# Tuning a minibinder against a C-type lysozyme inhibitor domain-containing protein from Rhizobium album

Target sequence, possibly a single domain of the protein: MAGLLVLSASGIPPAKATVLPSYAGSWDCGVGVFTFTRNTYDAGEGPLTAQRVDVEDGSYHFIFDDGYSFWVSVNGREMQWLSDASGDSFTCSRVTN

Starting binder, 84 residues: MSFEERKEEARKRFVEKVKKIVEEAKKRGEKPKLYLEVSENFGGKVYPFGGEELTEENKDELLKKYPFLSFNIRQALEILKKAQ

Co-folded model of the target and the binder:
């Protein structure tokens, strides 16, 4: 053998084919388009990385390091978005793209 | 907890926070003033400083600018009015 064979996987496991969270993607919330990845939220001013995303009763709680937080709940092609700070809420529709 | 229950709890927390701000100003012998700061992510926050001052004079302008904060603007102004 002309070189050293490394038998372990990379230090980071290969990404498994996992189902993205139901909230992932872009949503027309009327006031703007909200775009989510697994841990980021972008309402048009650039992505913000959540400190934590908790799951409770099928809803997702995005928590940010400055104490801001909101809830999202997905049902089919609709999302309910709710701010913990204001109680403001939107019913959003998934954007196809 | 249901989405509607979470919404009502968040609204109650907002109202209680505004009442606390107004009461603390009154305890200091100050005329209460409220300021609305809308975060770039539609968070909507009310402060005793910063942002746009909430007054009866600019209420309609703020409601046009932030229709999604109608509850918050109206409740904050009502609390402020009752504290006069």
């Amino acid at each position: 053998m002309a070189g050293l064979l490394v038998l372990s996987a990379s230090g980071i496991p290969p990404a498994k084919a996992t189902v993205l969270p139901s909230y992932a993607g872009s949503w027309d919330c009327g006031v703007g388009v909200f775009t989510f990845t697994r841990n980021t939220y972008d309402a048009g001013e650039g992505p913000l990385t959540a400190q934590r995303v908790d799951v409770e009763d099928g809803s997702y709680h995005f928590i940010f390091d400055d104490g801001y937080s909101f809830w999202v709940s997905v049902n089919g092609r609709e999302m309910q978005w709710l701010s913990d700070a204001s109680g403001d809420s939107f019913t959003c529709s998934r954007v196809t793209n | 907890m249901s989405f509607e229950e979470r919404k009502e709890e968040a609204r109650k927390r907002f109202v209680e926070k505004v009442k606390k701000i107004v009461e603390e100003a009154k305890k200091r012998g100050e005329k209460p003033k409220l300021y609305l700061e809308v975060s770039e992510n539609f968070g909507g926050k009310v402060y005793p400083f910063g942002g746009e001052e909430l007054t009866e004079e600019n209420k309609d302008e703020l409601l046009k600018k932030y229709p999604f904060l109608s509850f918050n603007i109206r409740q904050a102004l009502e609390i402020l009015k009752k504290a006069q």

The site was mostly target strands and their connecting loops. The binder's first helix lay across target Trp71 and Leu82, with arginines reaching the acidic Glu56 and Asp84. Binder Phe42 and Phe68 covered a hydrophobic patch around target Val31, Phe34 and Phe90, and the third helix began beside target Ser86 and Asp88. All structures and binding effects came from computation, not experiment.

## Arg6Trp + Asn41Tyr

In the starting design, the first baseline, binder Arg6 formed a salt bridge with target Glu56 and lay against Trp71. Binder Asn41 contacted target Tyr41, Leu48 and Tyr68. Predicted binding was greatly reduced, and the mutant could not be placed reliably. Lost charge pairing or added bulk could have been responsible.

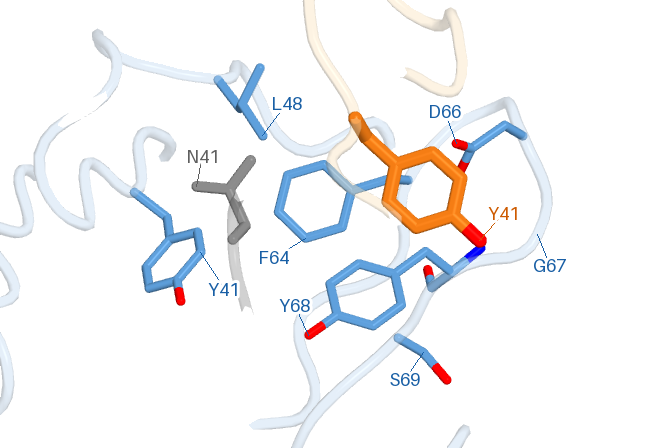
Asn41Tyr, overlaid on the earlier pose near target Tyr41, Leu48 and Tyr68, with the old side chain gray, the new one orange and target residues blue. Throughout, dashed lines are the polar contacts of just the one model drawn; a bond that most other predictions lack is treated as absent in the text.

## Arg11Ala + Gly43Ile

Binder Arg11 rested on target Gly87, while Gly43, in the binder's second strand, only grazed target Tyr68 and the Ser86 region. The pair was predicted to be damaging. Ile43 reached target Phe90, but Ala11 held no lasting contact, a loss that may have outweighed the new packing.

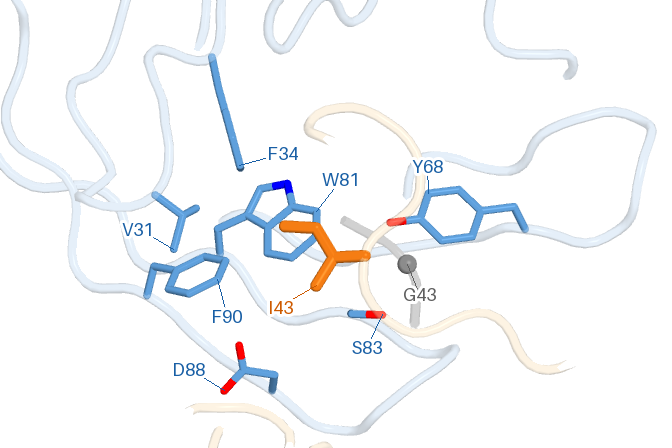
Gly43Ile near target Tyr68, Trp81 and Phe90.

## Lys7Arg

Lys7, in the binder's first helix, touched target Leu82 and hydrogen-bonded to Ser89. Predicted binding was weaker with arginine. Both interactions survived, but binder Asn41 lost its packing with target Tyr41, as did binder Phe68 with target Asp88. The larger charged group may have shifted the binder.

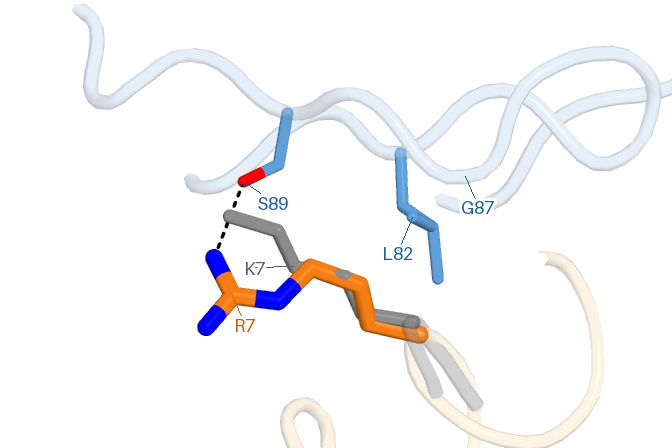
Lys7Arg beside target Leu82, Gly87 and Ser89.

## Ala10Gly + Phe14Tyr

On the same helix, Ala10 sat against target Asp84, and Phe14 skimmed target Ala85 and Ser86. The predicted effect was strongly negative, leaving no dependable model of the complex. Glycine may have loosened the helix, or the added hydroxyl may have fitted poorly.

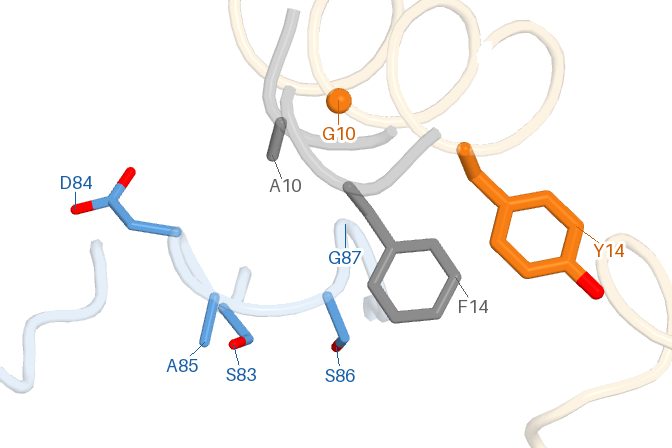
Ala10Gly + Phe14Tyr by target Asp84, Ala85 and Ser86.

## Arg13Asn + Phe68His

Binder Arg13 formed a salt bridge with target Asp84, and the binder's loop residue Phe68 touched target Val31, Asp88 and Phe90. Predicted binding was reduced. Asn13 made no stable contact, while His68 kept target Val31 and Phe90. A smaller, more polar ring probably suited this greasy patch less, though the lost bridge may have contributed.

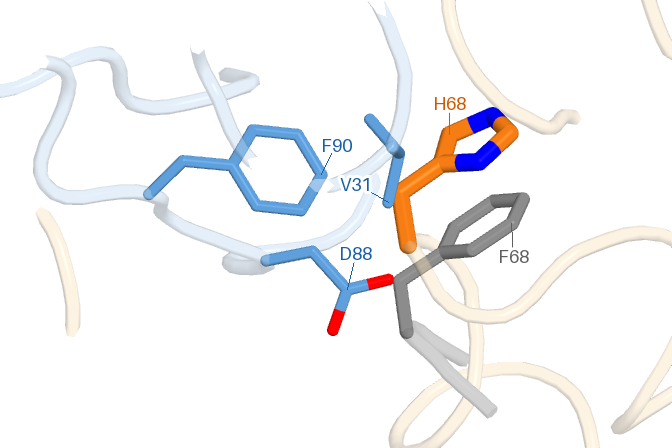
Phe68His against target Val31, Asp88 and Phe90.

## Asn72Ser

Asn72, early in the binder's third helix, touched target Ser86 and hydrogen-bonded to its backbone. Predicted binding was much stronger, and this mutant became the baseline.

Ser72 still touched target Ser86 but now hydrogen-bonded to Asp88 through both backbone and side chain. The first turn of a helix has free amide groups that suit a carboxylate, and the short serine probably let Asp88 settle there while adding its own hydroxyl. Elsewhere, binder Phe3 gained target Trp71 and Val72, and binder Arg11 bonded to the backbone of target Gly87, although binder Lys7 lost its hydrogen bond.

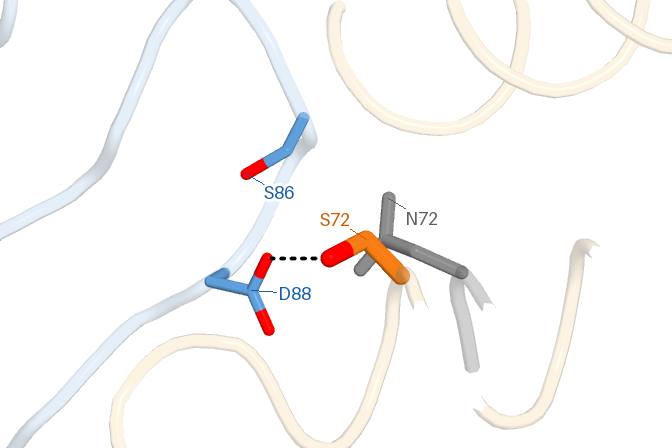
Asn72Ser with target Ser86 and Asp88.

## Gly44Ile + Phe71Tyr

Binder Gly44 lay at the fringe of target Ala85 and Ser86, and binder Phe71 made a backbone hydrogen bond to target Asp88. The pair was predicted to be advantageous, and both changes were carried forward. Tyr71 kept that bond and also leaned against Asp88, while Ile44 stayed peripheral. Binder Phe68 gained target Cys29 and Gly32, suggesting a closer overall fit that either change could have caused.

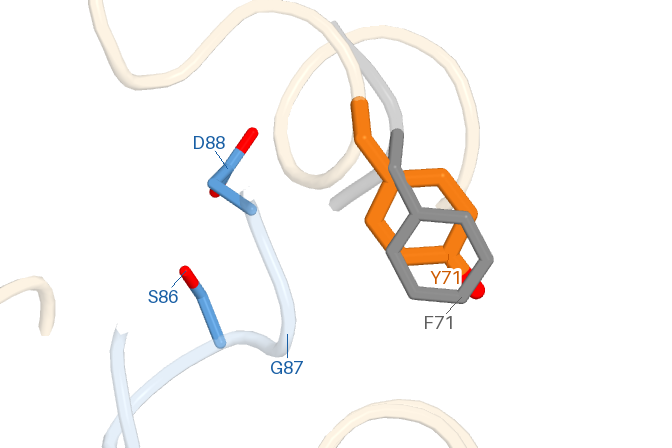
Phe71Tyr beside target Ser86, Gly87 and Asp88.

## Phe42Gly + Leu69Phe

Binder Phe42 by now rested only on target Ala43, and binder Leu69 brushed target Ser86 and Asp88. Predicted binding improved, making this the baseline.

Gly42 made little contact, while Phe69 lay against target Asp88. Binder Ser39 gained a hydrogen bond to target Asp66. Binder Asn41 traded packing with target Tyr41, Leu48 and Tyr68 for contact with Phe64 and a hydrogen bond to Asp65. Removing the ring may have let this segment reach the acidic loop, but neither change was tested alone.

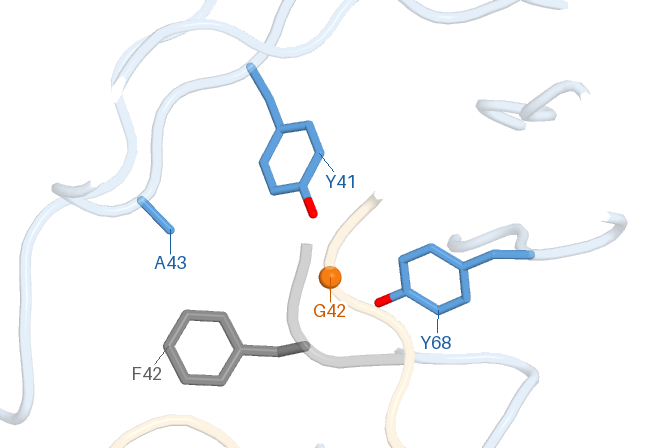
Phe42Gly near target Tyr41, Ala43 and Tyr68.

## Ile44Arg + Phe68Tyr

Binder Ile44 hardly met the target, whereas binder Phe68 covered target Cys29, Val31, Gly32, Phe34, Ala43 and Phe90. The predicted effect was negative. Arg44 remained marginal. The new tyrosine hydrogen-bonded to the backbone of target Ala43 but lost Cys29, Gly32 and Phe90, so the polar bond may not have repaid the lost packing.

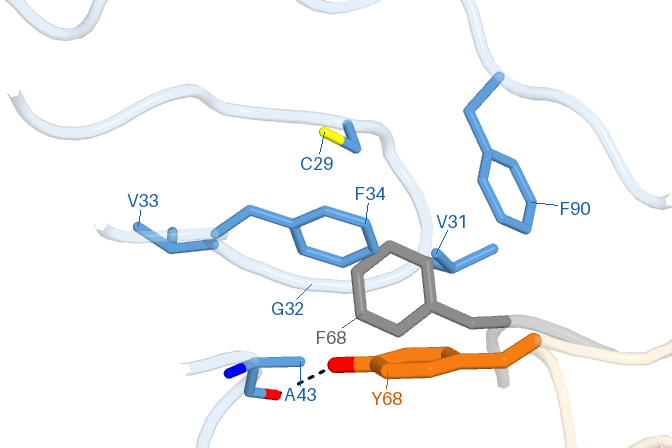
Phe68Tyr among target Val31, Phe34, Ala43 and Phe90.

## Phe3Leu

Binder Phe3 spread over target Trp71, Ser73, Gln80, Trp81 and Leu82. Predicted binding was essentially unchanged, and the baseline stayed. Leucine kept target Trp71, Gln80 and Leu82, apparently enough coverage. The salt bridges from binder Arg6 to target Asp57 and binder Arg13 to target Asp84 disappeared without clear cost.

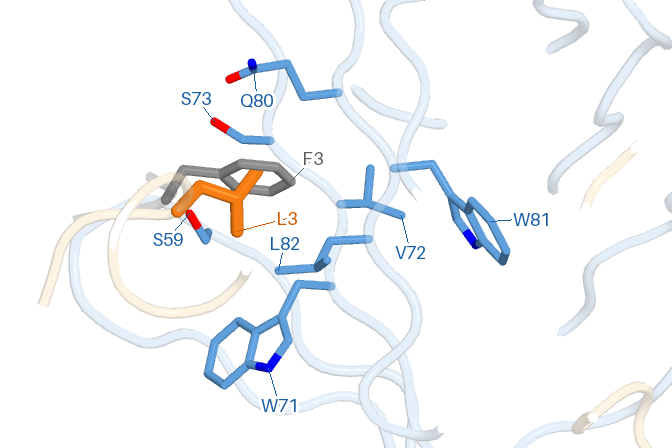
Phe3Leu over target Trp71, Gln80 and Leu82.

## Phe3Met

Methionine next replaced the same binder ring on those target strands. It was predicted to be tolerated, but was not carried forward. Met3 touched target Trp71, Ser73 and Gln80. Together with leucine, this suggested that the position needed no aromatic ring.

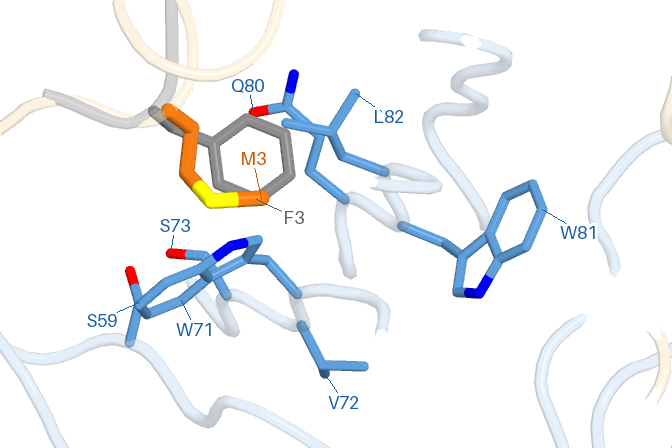
Phe3Met over target Trp71, Ser73 and Gln80.

## Arg6Val + Phe14Met

Binder Arg6 paired with target Glu56 and Asp57 and lay on Trp71, while binder Phe14 touched target Ser86. Predicted binding was far weaker. Met14 kept its contact, but Val6 reached only target Leu82, and binder Met1 lost its backbone bond to target Asp57. Losing the long, positive side chain seemed the likelier cause.

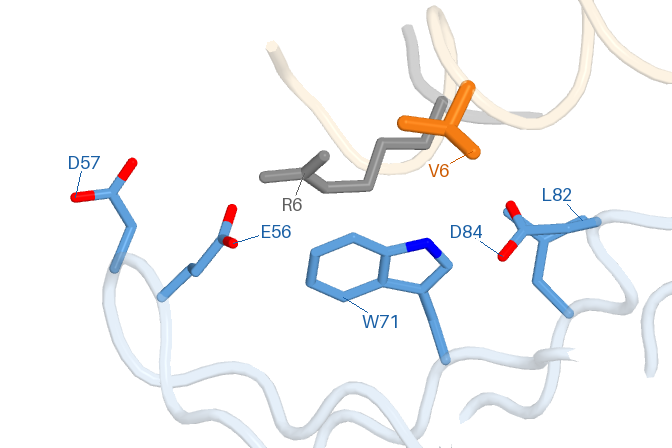
Arg6Val near target Glu56, Asp57, Trp71 and Leu82.

## Gly43Asp + Ser70Glu

Binder Gly43 grazed target Tyr68, and binder Ser70 made a backbone hydrogen bond to target Asp88. This mutant had reduced predicted binding. Glu70 kept the bond and Asp43 met target Tyr68, but binder Ser39 and Asn41 lost hydrogen bonds to target Asp66 and Asp65, respectively. Extra negative charge probably suited this acidic surface poorly.

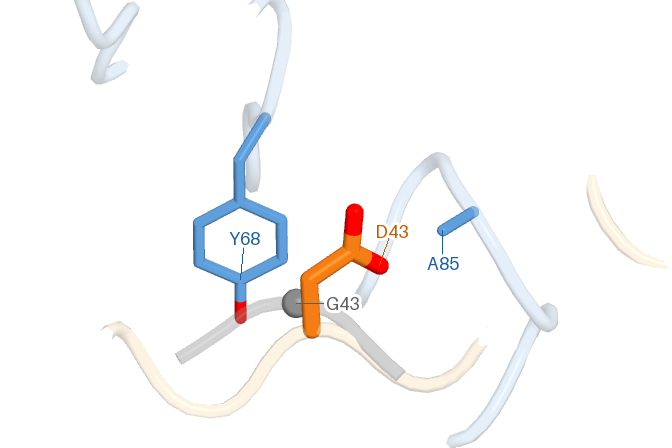
Gly43Asp beside target Tyr68 and Ala85.

## Gly42Trp + Phe69Arg

Binder Gly42 sat loosely near target Tyr41, Leu48 and Tyr68, and binder Phe69 rested on target Asp88. The changes were predicted to be damaging. Neither new side chain made much contact, and Arg69 formed no salt bridge with target Asp88. Hydrogen bonds to target Asp65 and Asp66 were again lost, consistent with bulk at binder position 42 hindering them.

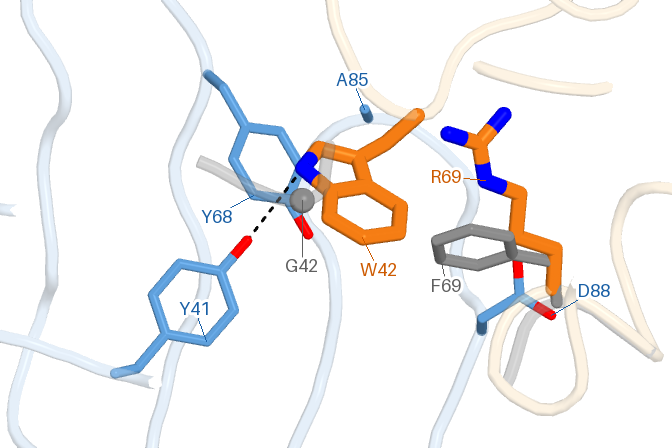
Gly42Trp + Phe69Arg near target Tyr41, Tyr68 and Asp88, with the old binder overlaid on the new pose.

## Arg11Lys + Glu40His

Binder Arg11 hydrogen-bonded to the backbone of target Gly87, while binder Glu40 scarcely reached target Leu48. Predicted binding was weaker. Lys11 still touched Gly87 but lost the bond. His40 engaged target Tyr41, Glu45 and Leu48, while bonds to target Asp65 and Asp66 vanished, perhaps because the binder loop was drawn away.

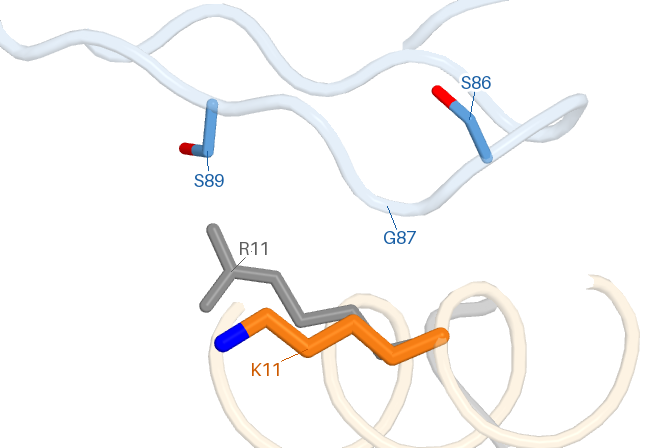
Arg11Lys by target Ser86, Gly87 and Ser89.

## Gly43Met + Ser70Tyr

These changes replaced binder Gly43, at the edge of target Tyr68, and binder Ser70, backbone-bonded to target Asp88. Predicted binding was about the same, so the baseline stood. Met43 contacted target Tyr68 and Ala85, possibly offsetting a lost bond to Asp65, and Tyr70 kept the backbone bond. Size alone therefore seemed unlikely to explain the earlier result with acidic residues here.

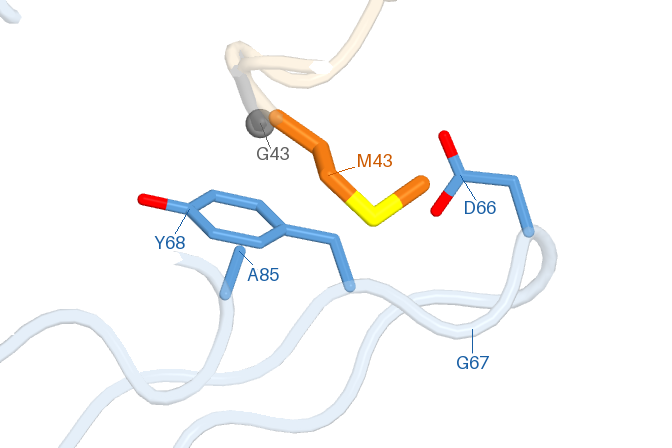
Gly43Met near target Asp66, Tyr68 and Ala85.

## Arg6Glu + Phe68Tyr

Binder Arg6 bridged to target Glu56 and Asp57, and binder Phe68 covered the patch around target Val31. The predicted effect was severely negative. Glu6 still touched target Trp71 but lost the bridges and sat near the like-charged Asp84. The new tyrosine again bonded to target Ala43. Since the other mutant containing Phe68Tyr suffered less, charge reversal probably did much of the harm.

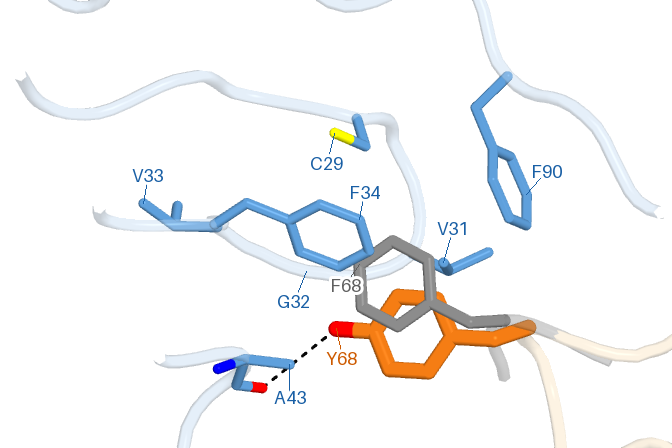
Phe68Tyr with target Val31, Phe34, Ala43 and Phe90.

## Arg11Lys + Ser72Phe

Binder Arg11 bonded to target Gly87, and binder Ser72 held target Asp88 through backbone and hydroxyl. Predicted binding was sharply reduced, and no trustworthy bound arrangement emerged. Arg11Lys had appeared in a milder loss, so the likelier culprit was phenylalanine, which lacks the hydroxyl and could crowd target Asp88.

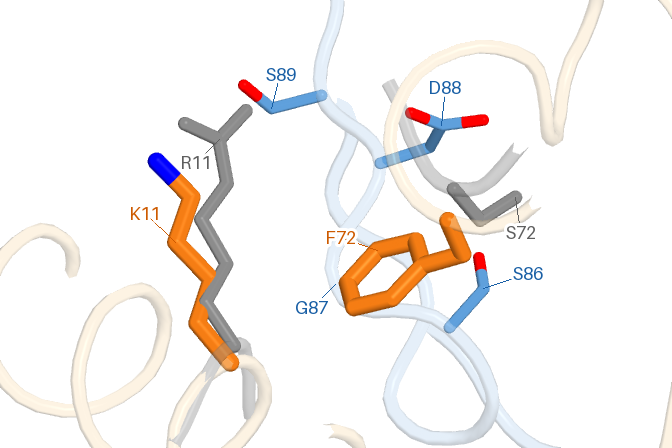
Arg11Lys + Ser72Phe near target Ser86, Gly87 and Asp88.

## The resulting design and what the target wants

The best design came from the Phe42Gly + Leu69Phe mutant and carried Phe42Gly + Gly44Ile + Leu69Phe + Phe71Tyr + Asn72Ser. Its predicted binding was far stronger than the starting design's, with a confidently modelled interface.

Final sequence: MSFEERKEEARKRFVEKVKKIVEEAKKRGEKPKLYLEVSENGGIKVYPFGGEELTEENKDELLKKYPFFSYSIRQALEILKKAQ

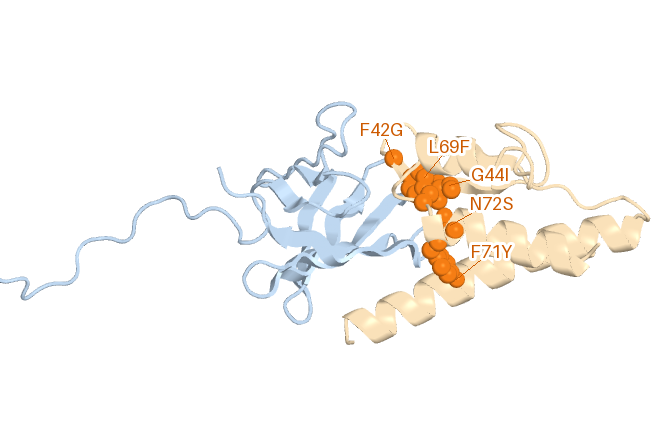
The whole final complex, with the target pale blue, the binder pale orange and side chains that differ from the start as orange spheres.

The predictions favored a helix start that cradled target Asp88 with the backbone of binder positions 70 to 72, with a small hydrogen-bonding serine at 72. They also favored arginine at 6 facing target Glu56 and Asp57, phenylalanine at 68 on the hydrophobic patch, lysine at 7, and arginine at 11 for target Gly87. Glycine at 42 with phenylalanine at 69 accompanied hydrogen bonds to target Asp65 and Asp66. Binder position 3 accepted phenylalanine, leucine or methionine.

The predictions disfavored removing or reversing the charge at binder position 6, polar rings at 68, bulk at 42 or 72, acids at 43 and 70, and glycine at 10 combined with tyrosine at 14. Only positions 3, 7 and 72 were changed alone, so the other preferences remained inferences from paired changes.